# Fitting an antibody to an Edwardsiella permease

The starting design is an antibody Fv that sits with both its heavy and light chains against the target, a permease from Edwardsiella (possibly one domain of it). All structures and binding outcomes here are computed predictions, not measurements.

Target sequence: MMTREERAMSRYDQGKQVFDYYTQQSKHHLSDEIGDVAPEIQRYIVEFVFGEIYARPGLSPGEKTLTAISALATLGSCEAELTANINNALNVAVAPKKILDTLIHLIPYAGLPRTLNAIRVAQRVFADRDITLPRPPASTRSHGAPDGE

Starting design: VH: DVQLQESGPSLVKPSQTLSLTCSVTGDDDGFALISWIRKFPGNRLEYMGYVMTSKNKAYNPSLKSRISITRDTSKNQYYLDLNSVTTEDTATYYCANLLEGYWGQGTLVTVSA VL: DIVLTQSPATLSVTPGNSVSLSCRASQSVVFFLHWYQQKSHESPRLLIKYAYTLASGIPSRFSGSGSGTDFTLSINSVETEDFGMYFCQQLGVQGRTFGGGTKLEIK

Computed backbone of the complex, before any changes:
Amino acid sequence: MMTREERAMSRYDQGKQVFDYYTQQSKHHLSDEIGDVAPEIQRYIVEFVFGEIYARPGLSPGEKTLTAISALATLGSCEAELTANINNALNVAVAPKKILDTLIHLIPYAGLPRTLNAIRVAQRVFADRDITLPRPPASTRSHGAPDGE
Amino acid sequence: DVQLQESGPSLVKPSQTLSLTCSVTGDDDGFALISWIRKFPGNRLEYMGYVMTSKNKAYNPSLKSRISITRDTSKNQYYLDLNSVTTEDTATYYCANLLEGYWGQGTLVTVSA
Amino acid sequence: DIVLTQSPATLSVTPGNSVSLSCRASQSVVFFLHWYQQKSHESPRLLIKYAYTLASGIPSRFSGSGSGTDFTLSINSVETEDFGMYFCQQLGVQGRTFGGGTKLEIK
Repeated sequence: MMTREERAMSRYDQGKQVFDYYTQQSKHHLSDEIGDVAPEIQRYIVEFVFGEIYARPGLSPGEKTLTAISALATLGSCEAELTANINNALNVAVAPKKILDTLIHLIPYAGLPRTLNAIRVAQRVFADRDITLPRPPASTRSHGAPDGE
Repeated sequence: DVQLQESGPSLVKPSQTLSLTCSVTGDDDGFALISWIRKFPGNRLEYMGYVMTSKNKAYNPSLKSRISITRDTSKNQYYLDLNSVTTEDTATYYCANLLEGYWGQGTLVTVSA
Repeated sequence: DIVLTQSPATLSVTPGNSVSLSCRASQSVVFFLHWYQQKSHESPRLLIKYAYTLASGIPSRFSGSGSGTDFTLSINSVETEDFGMYFCQQLGVQGRTFGGGTKLEIK
């Protein structure tokens, strides 16, 4: 027979496993800061957001992070949570280029200023992780500049 | 799209260091998470560790004292070094992106005197 | 470390019949579990991502189910090309381990 405490710890423990999978002990996660002031909010994040919503089947972990990034970028003024969710996407091996392509895709819906702000957040996260994106090689430029110039 | 290719010696003597290279080619989305896995005789697979573009890495605790996984970003190559090998390290070694399911063809490494 | 126990070790089946392969984890992995196929002299081939999601290019006769500690790979109407080894793999932060495998062979 399981006690109420065993069931409660199991729910938190399951949420914590999902939470840890995405956050990878990231220093950028806000739940640790909030836990000092409002521990019930930290519990809601672990048990409900990660233990229930992120534990649903149907979307891959990468798809879930891109969905969250898209929503937060579109809302604007969510830079702390956007930072955390871009880190989560990278932690579950979403390619940095795919994150950028996702944000660019938002331009017709969120507008250029909100999208540029979100891209700047992504650039800071990439820089913090020492991530550089490939750029087009210079050798693809045409050597056929007009002769006789 | 992505192709992985292992290279390195097929024969290593006991107590030496086994060094392998994983070359990654094809459409690279600017991010790579490369794991090393080995398959022993008898079909047992063992995860060895990974390294990411962000230099994050983790090793199987059973190998942690002997293993190093590194990356050369300029060559898009990943390296496995396993120190102080014994005959029990004889296996087929793979590099892979386990999250996307891309695997190299594998390279058999035999450790014998 | 999380131990994955696959059963049975060997499963004999006549082509056309359906089978289920079991993977049990020593502690919950929620849904962070992949299934691989490996034929002789080939690299492992990803079949199922995250317990349920069919990998690109994999026939729909393959499906995955389960969560927590108990997972199942199902093959509906086994075909001759399906014989080989099947491995489960957990994707935990503290380690990524493989099961011991199930050999699927012709009856």

Numbering runs sequentially along each chain. Binder residues are marked heavy or light; all others are the target's.

Light Val30, Phe31, Phe32, Tyr50 and Tyr52 cover a surface formed by target Val18, Tyr21, Ala55, Pro57, Ser60 and Pro61. Heavy Leu33 and Leu99 meet target Ala93, heavy Ser54 rests against Arg129 and Ile131, and heavy Lys55 forms a salt bridge with Asp130.

## 1. Heavy 54 and light 50

How does a variant with aspartate in place of heavy Ser54 and histidine in place of light Tyr50 fare against the start? It is predicted to fare about equally.

The aspartate lets go of Arg129 and Ile131. The histidine keeps Pro61 but loses Ser60 and a hydrogen bond to Tyr21. New contacts, including heavy Phe31 on Ile131, may compensate. The start remains the current lead.

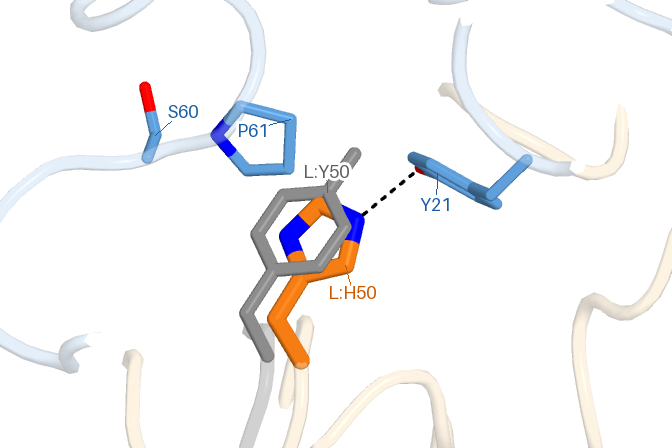
Histidine in place of light Tyr50 near target Tyr21, Ser60 and Pro61, with the old side chain gray, the new orange and the target blue. These views use one predicted model apiece and draw its polar contacts as dashes; the discussion ignores those that don't recur across predictions.

## 2. Light 32

Is it true that methionine in place of light Phe32 weakens binding? True, predicted binding is weaker.

The phenylalanine ring lies against Val18 and Tyr21, and with methionine the antibody cannot be placed reliably. A flexible chain may substitute poorly for a flat ring, so phenylalanine stays.

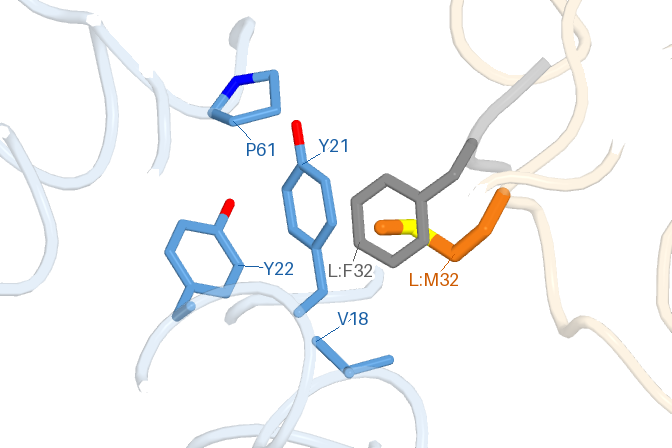
Methionine in place of light Phe32, with target Val18, Tyr21, Tyr22 and Pro61.

## 3. Heavy 29 and light 52

With asparagine in place of heavy Asp29 and phenylalanine in place of light Tyr52, is binding tighter, looser or the same? About the same, as modelled.

Heavy 29 only grazes Ala95 and Lys97 either way, and the light 52 ring meets Pro57 without its hydroxyl. Neither mutation is kept.

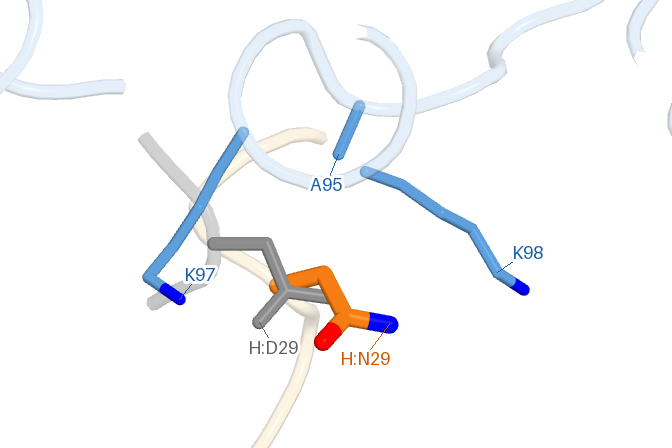
Asparagine in place of heavy Asp29, with target Ala95, Lys97 and Lys98.

## 4. Heavy 31 and light 52

Does a variant with asparagine in place of heavy Phe31 and threonine in place of light Tyr52 bind less or more avidly? More avidly, by prediction.

The phenylalanine has no lasting contact, whereas asparagine touches Pro96 and hydrogen-bonds to the Thr132 backbone. Threonine gives up Pro57, the antibody shifts, and heavy Thr53 bonds to the Arg129 backbone. These backbone bonds plausibly help, though neither mutation is tested alone. Both enter the current lead.

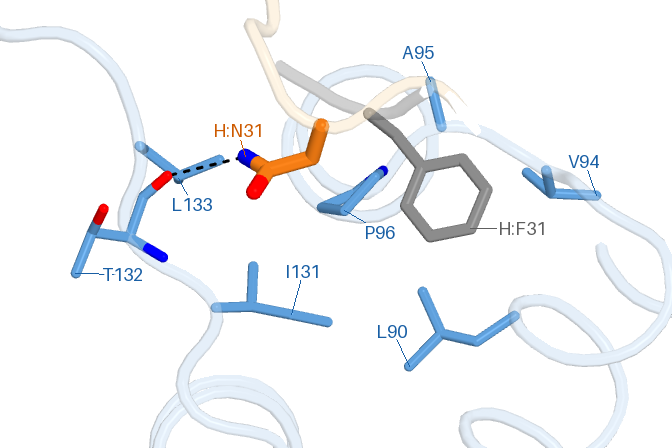
Asparagine in place of heavy Phe31, with target residues including Pro96, Ile131 and Thr132.

## 5. Heavy 54 and light 50

With leucine in place of heavy Ser54 and tryptophan in place of light Tyr50, does the binder become less sticky? Yes, it is computed to be less sticky.

The serine now hydrogen-bonds to Asp130, which a leucine side chain cannot do. Tryptophan adds Tyr21 and Ser60 to the Pro61 contact, but heavy Lys55 stops resting on Arg129 and Asp130. The losses may outweigh the gains, and the pair is dropped.

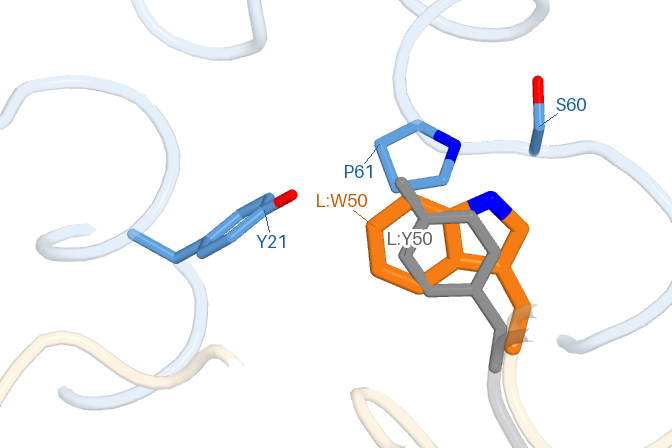
Tryptophan in place of light Tyr50, with target Tyr21, Ser60 and Pro61.

## 6. Light 32

How does histidine in place of light Phe32 compare with the current lead? It is predicted to fare far worse.

No dependable pose emerges. Histidine is smaller and more polar, and in this design may cover Val18 and Tyr21 too poorly. The current lead stands.

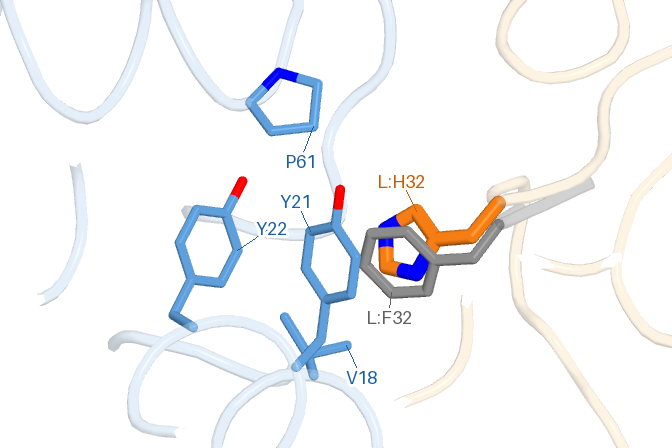
Histidine in place of light Phe32, with target Val18, Tyr21, Tyr22 and Pro61.

## 7. Light 92

True or false: leucine in place of light Gly92 makes a weaker binder? False, it is predicted to be stronger.

Glycine makes no persistent contact, while leucine reaches Gln17, Val18 and Tyr21 along a target helix. Covering this largely nonpolar face probably outweighs losing light Ser28's backbone bond to Gln17. The mutation is carried forward.

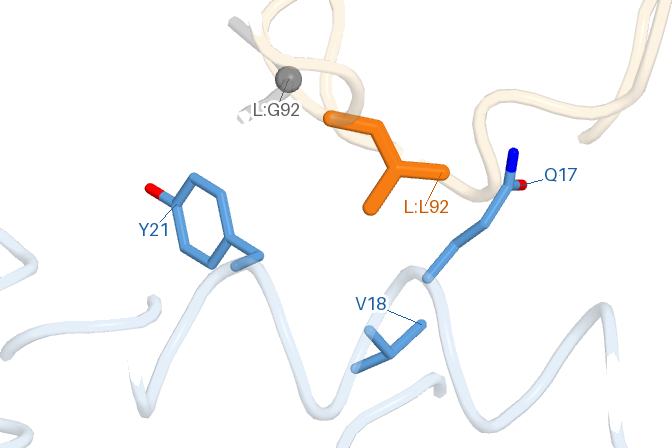
Leucine in place of light Gly92, with target Gln17, Val18 and Tyr21.

## 8. Heavy 31 and light 50

What is the verdict on aspartate in place of heavy Asn31 with glycine in place of light Tyr50: tighter, looser or the same? Far looser, as computed.

The variant has no trustworthy pose and is discarded. Glycine removes the ring lying on Ser60 and Pro61, and aspartate replaces the amide at the Thr132 backbone. Either could matter.

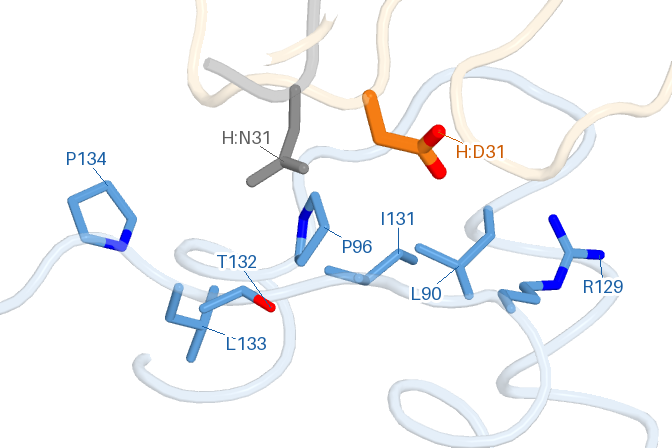
Aspartate in place of heavy Asn31, with target residues including Pro96, Thr132 and Pro134.

## 9. Heavy 56 and light 32

Would you expect serine in place of heavy Asn56 and alanine in place of light Phe32 to give less or more avid binding? Far less avid, by prediction.

The asparagine only brushes Leu90, Asn91 and Arg129, whereas the ring presses on Tyr21 and Pro61. Losing the ring seems the likelier cause, but the pose is too uncertain to tell. Neither mutation stays.

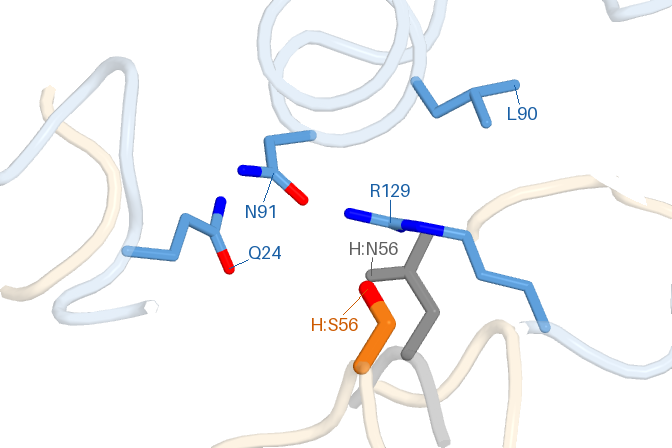
Serine in place of heavy Asn56, laid onto the earlier design's pose, with target Gln24, Leu90, Asn91 and Arg129.

## 10. Heavy 31 and heavy 54

Is the binder less sticky with aspartate in place of heavy Asn31 and lysine in place of heavy Ser54? Yes, less sticky in the prediction.

Aspartate keeps Pro96 but loses the Thr132 backbone bond, perhaps because it cannot donate a hydrogen bond as asparagine can. Lysine, like the serine here, only skims Asp130. The current lead is unchanged.

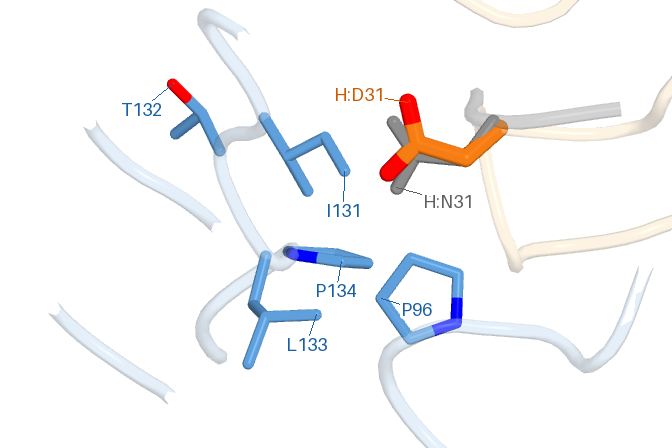
Aspartate in place of heavy Asn31, with target Pro96 and Ile131 through Pro134.

## 11. Light 31 and light 50

How does a variant with isoleucine in place of both light Phe31 and light Tyr50 fare? Far worse, as modelled.

Together the rings cover Ala55, Arg56, Ser60 and Pro61. Branched side chains may fail to reproduce those broad contacts. No convincing pose is found, and both rings are retained.

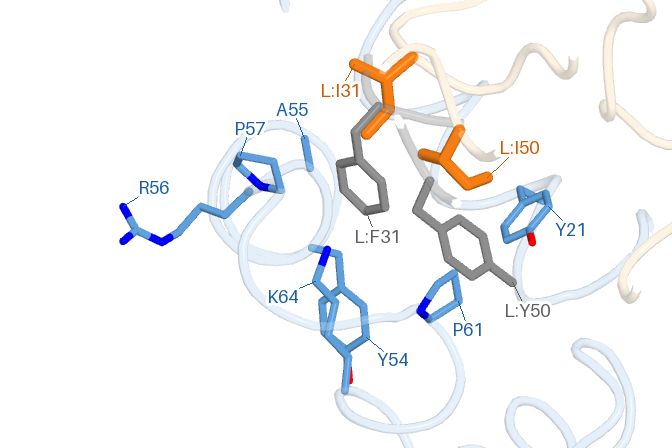
Isoleucine in place of light Phe31 and light Tyr50, with target residues including Ala55, Arg56, Pro57 and Pro61.

## 12. Heavy 50 and light 32

Is it true that aspartate in place of heavy Tyr50 and proline in place of light Phe32 weaken binding? True, it is predicted to be much weaker.

Aspartate loses the tyrosine's hydrogen bond to Gln24, and proline keeps Tyr21 but not Pro61. The antibody shifts, with light Phe31 leaving Ala55 and Arg56 and light Leu92 leaving Val18. Proline may distort its loop. The variant is set aside.

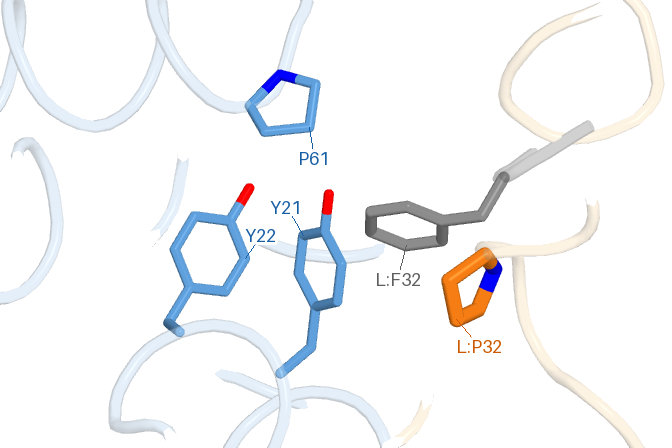
Proline in place of light Phe32, with target Tyr21, Tyr22 and Pro61.

## 13. Heavy 29 and heavy 33

Do glycine in place of heavy Asp29 and asparagine in place of heavy Leu33 leave binding tighter, looser or the same? Much the same, by prediction.

Glycine sheds only marginal contacts, and asparagine meets Ala93 as leucine does. Neither is adopted.

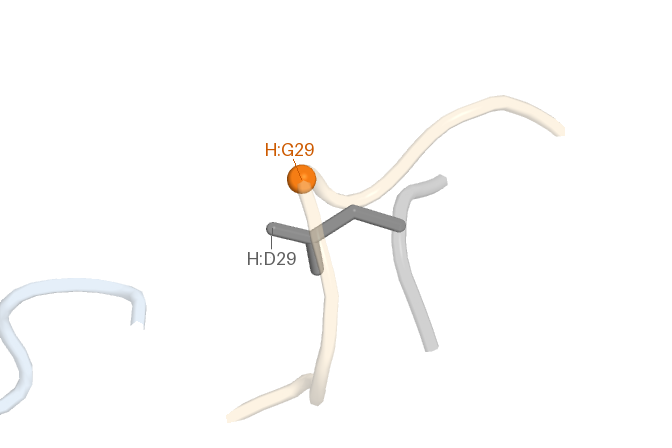
Glycine in place of heavy Asp29, with the old binder laid onto the new pose and no target residue close enough to draw.

## 14. Light 96

With tryptophan in place of light Arg96, does the antibody bind less or more avidly? Less avidly, as computed.

Arginine lightly touches Tyr21 and Gln24, and tryptophan finds no stable partner. Such faint contacts do not explain the decline. Arginine stays.

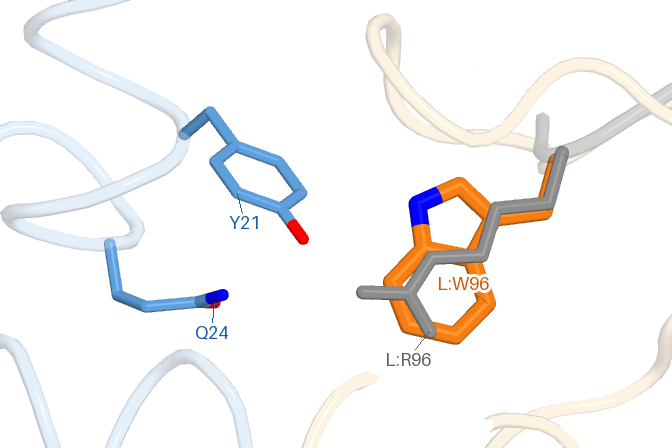
Tryptophan in place of light Arg96, with target Tyr21 and Gln24.

## 15. Heavy 30 and light 32

Do isoleucine in place of heavy Gly30 and histidine in place of light Phe32 make the binder less sticky? No, it is predicted to be stickier.

Isoleucine reaches Thr132 and Pro134, where glycine offers nothing. Histidine holds Tyr21 but releases Pro61, while heavy Met52 gains Ile131 and light Phe31 gains Pro57. Both mutations join the current lead.

The same histidine does badly in variant 6. Light Leu92, now covering Val18, or the new isoleucine may make it acceptable, but the contributions cannot be separated.

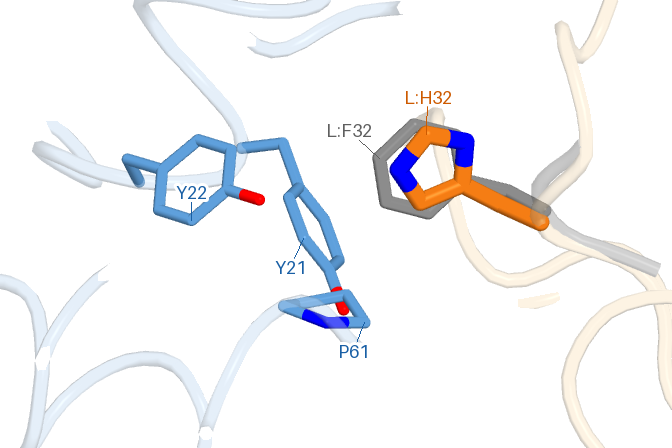
Histidine in place of light Phe32, with target Tyr21, Tyr22 and Pro61.

## 16. Heavy 55 and heavy 98

How does a variant with arginine in place of heavy Lys55 and methionine in place of heavy Leu98 fare? About equally, in the prediction.

Arginine keeps the contacts with Arg129 and Asp130, adding a salt bridge to Asp130 and a bond to the Asp128 backbone. Heavy 98 makes no regular contact either way. The extra bonds bring no evident gain, and the current lead stands.

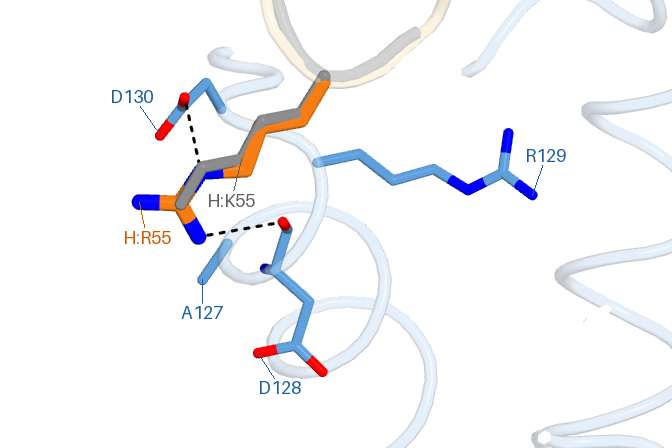
Arginine in place of heavy Lys55, with target Ala127 through Asp130.

## The resulting design

Variant 15 is the best overall, predicted to bind far better than the start, with a confidently modelled interface. It carries heavy Ile30 and Asn31 and light His32, Thr52 and Leu92.

Final design: VH: DVQLQESGPSLVKPSQTLSLTCSVTGDDDINALISWIRKFPGNRLEYMGYVMTSKNKAYNPSLKSRISITRDTSKNQYYLDLNSVTTEDTATYYCANLLEGYWGQGTLVTVSA VL: DIVLTQSPATLSVTPGNSVSLSCRASQSVVFHLHWYQQKSHESPRLLIKYATTLASGIPSRFSGSGSGTDFTLSINSVETEDFGMYFCQQLLVQGRTFGGGTKLEIK

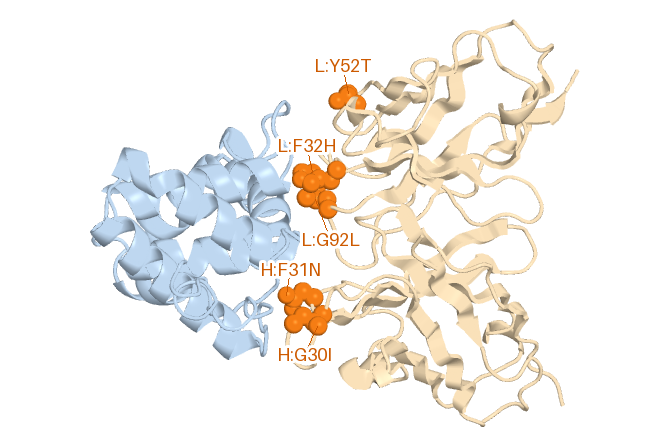
The final complex, with the target pale blue, the binder pale orange and side chains that differ from the start as orange spheres.

## What the target wants

On the light chain, the predictions favor a nonpolar side chain such as leucine at 92, against the Gln17 to Tyr21 helix, and rings at 31 and 50, over Ala55 to Pro61. Light 32 suits a ring against Tyr21: phenylalanine, or histidine in the company of light Leu92 and heavy Ile30.

On the heavy chain, they favor isoleucine at 30 beside Pro134, a neutral amide at 31 for the Thr132 backbone, and polar residues at 53 to 56 along Arg129 and Asp130. Heavy Leu33 and Leu99 cover target Ala93.

They disfavor methionine, alanine or proline at light 32, removing the rings at light 31 and 50, aspartate at heavy 31, and tryptophan at light 96. Many of these preferences come from paired mutations, so each may depend on its neighbors.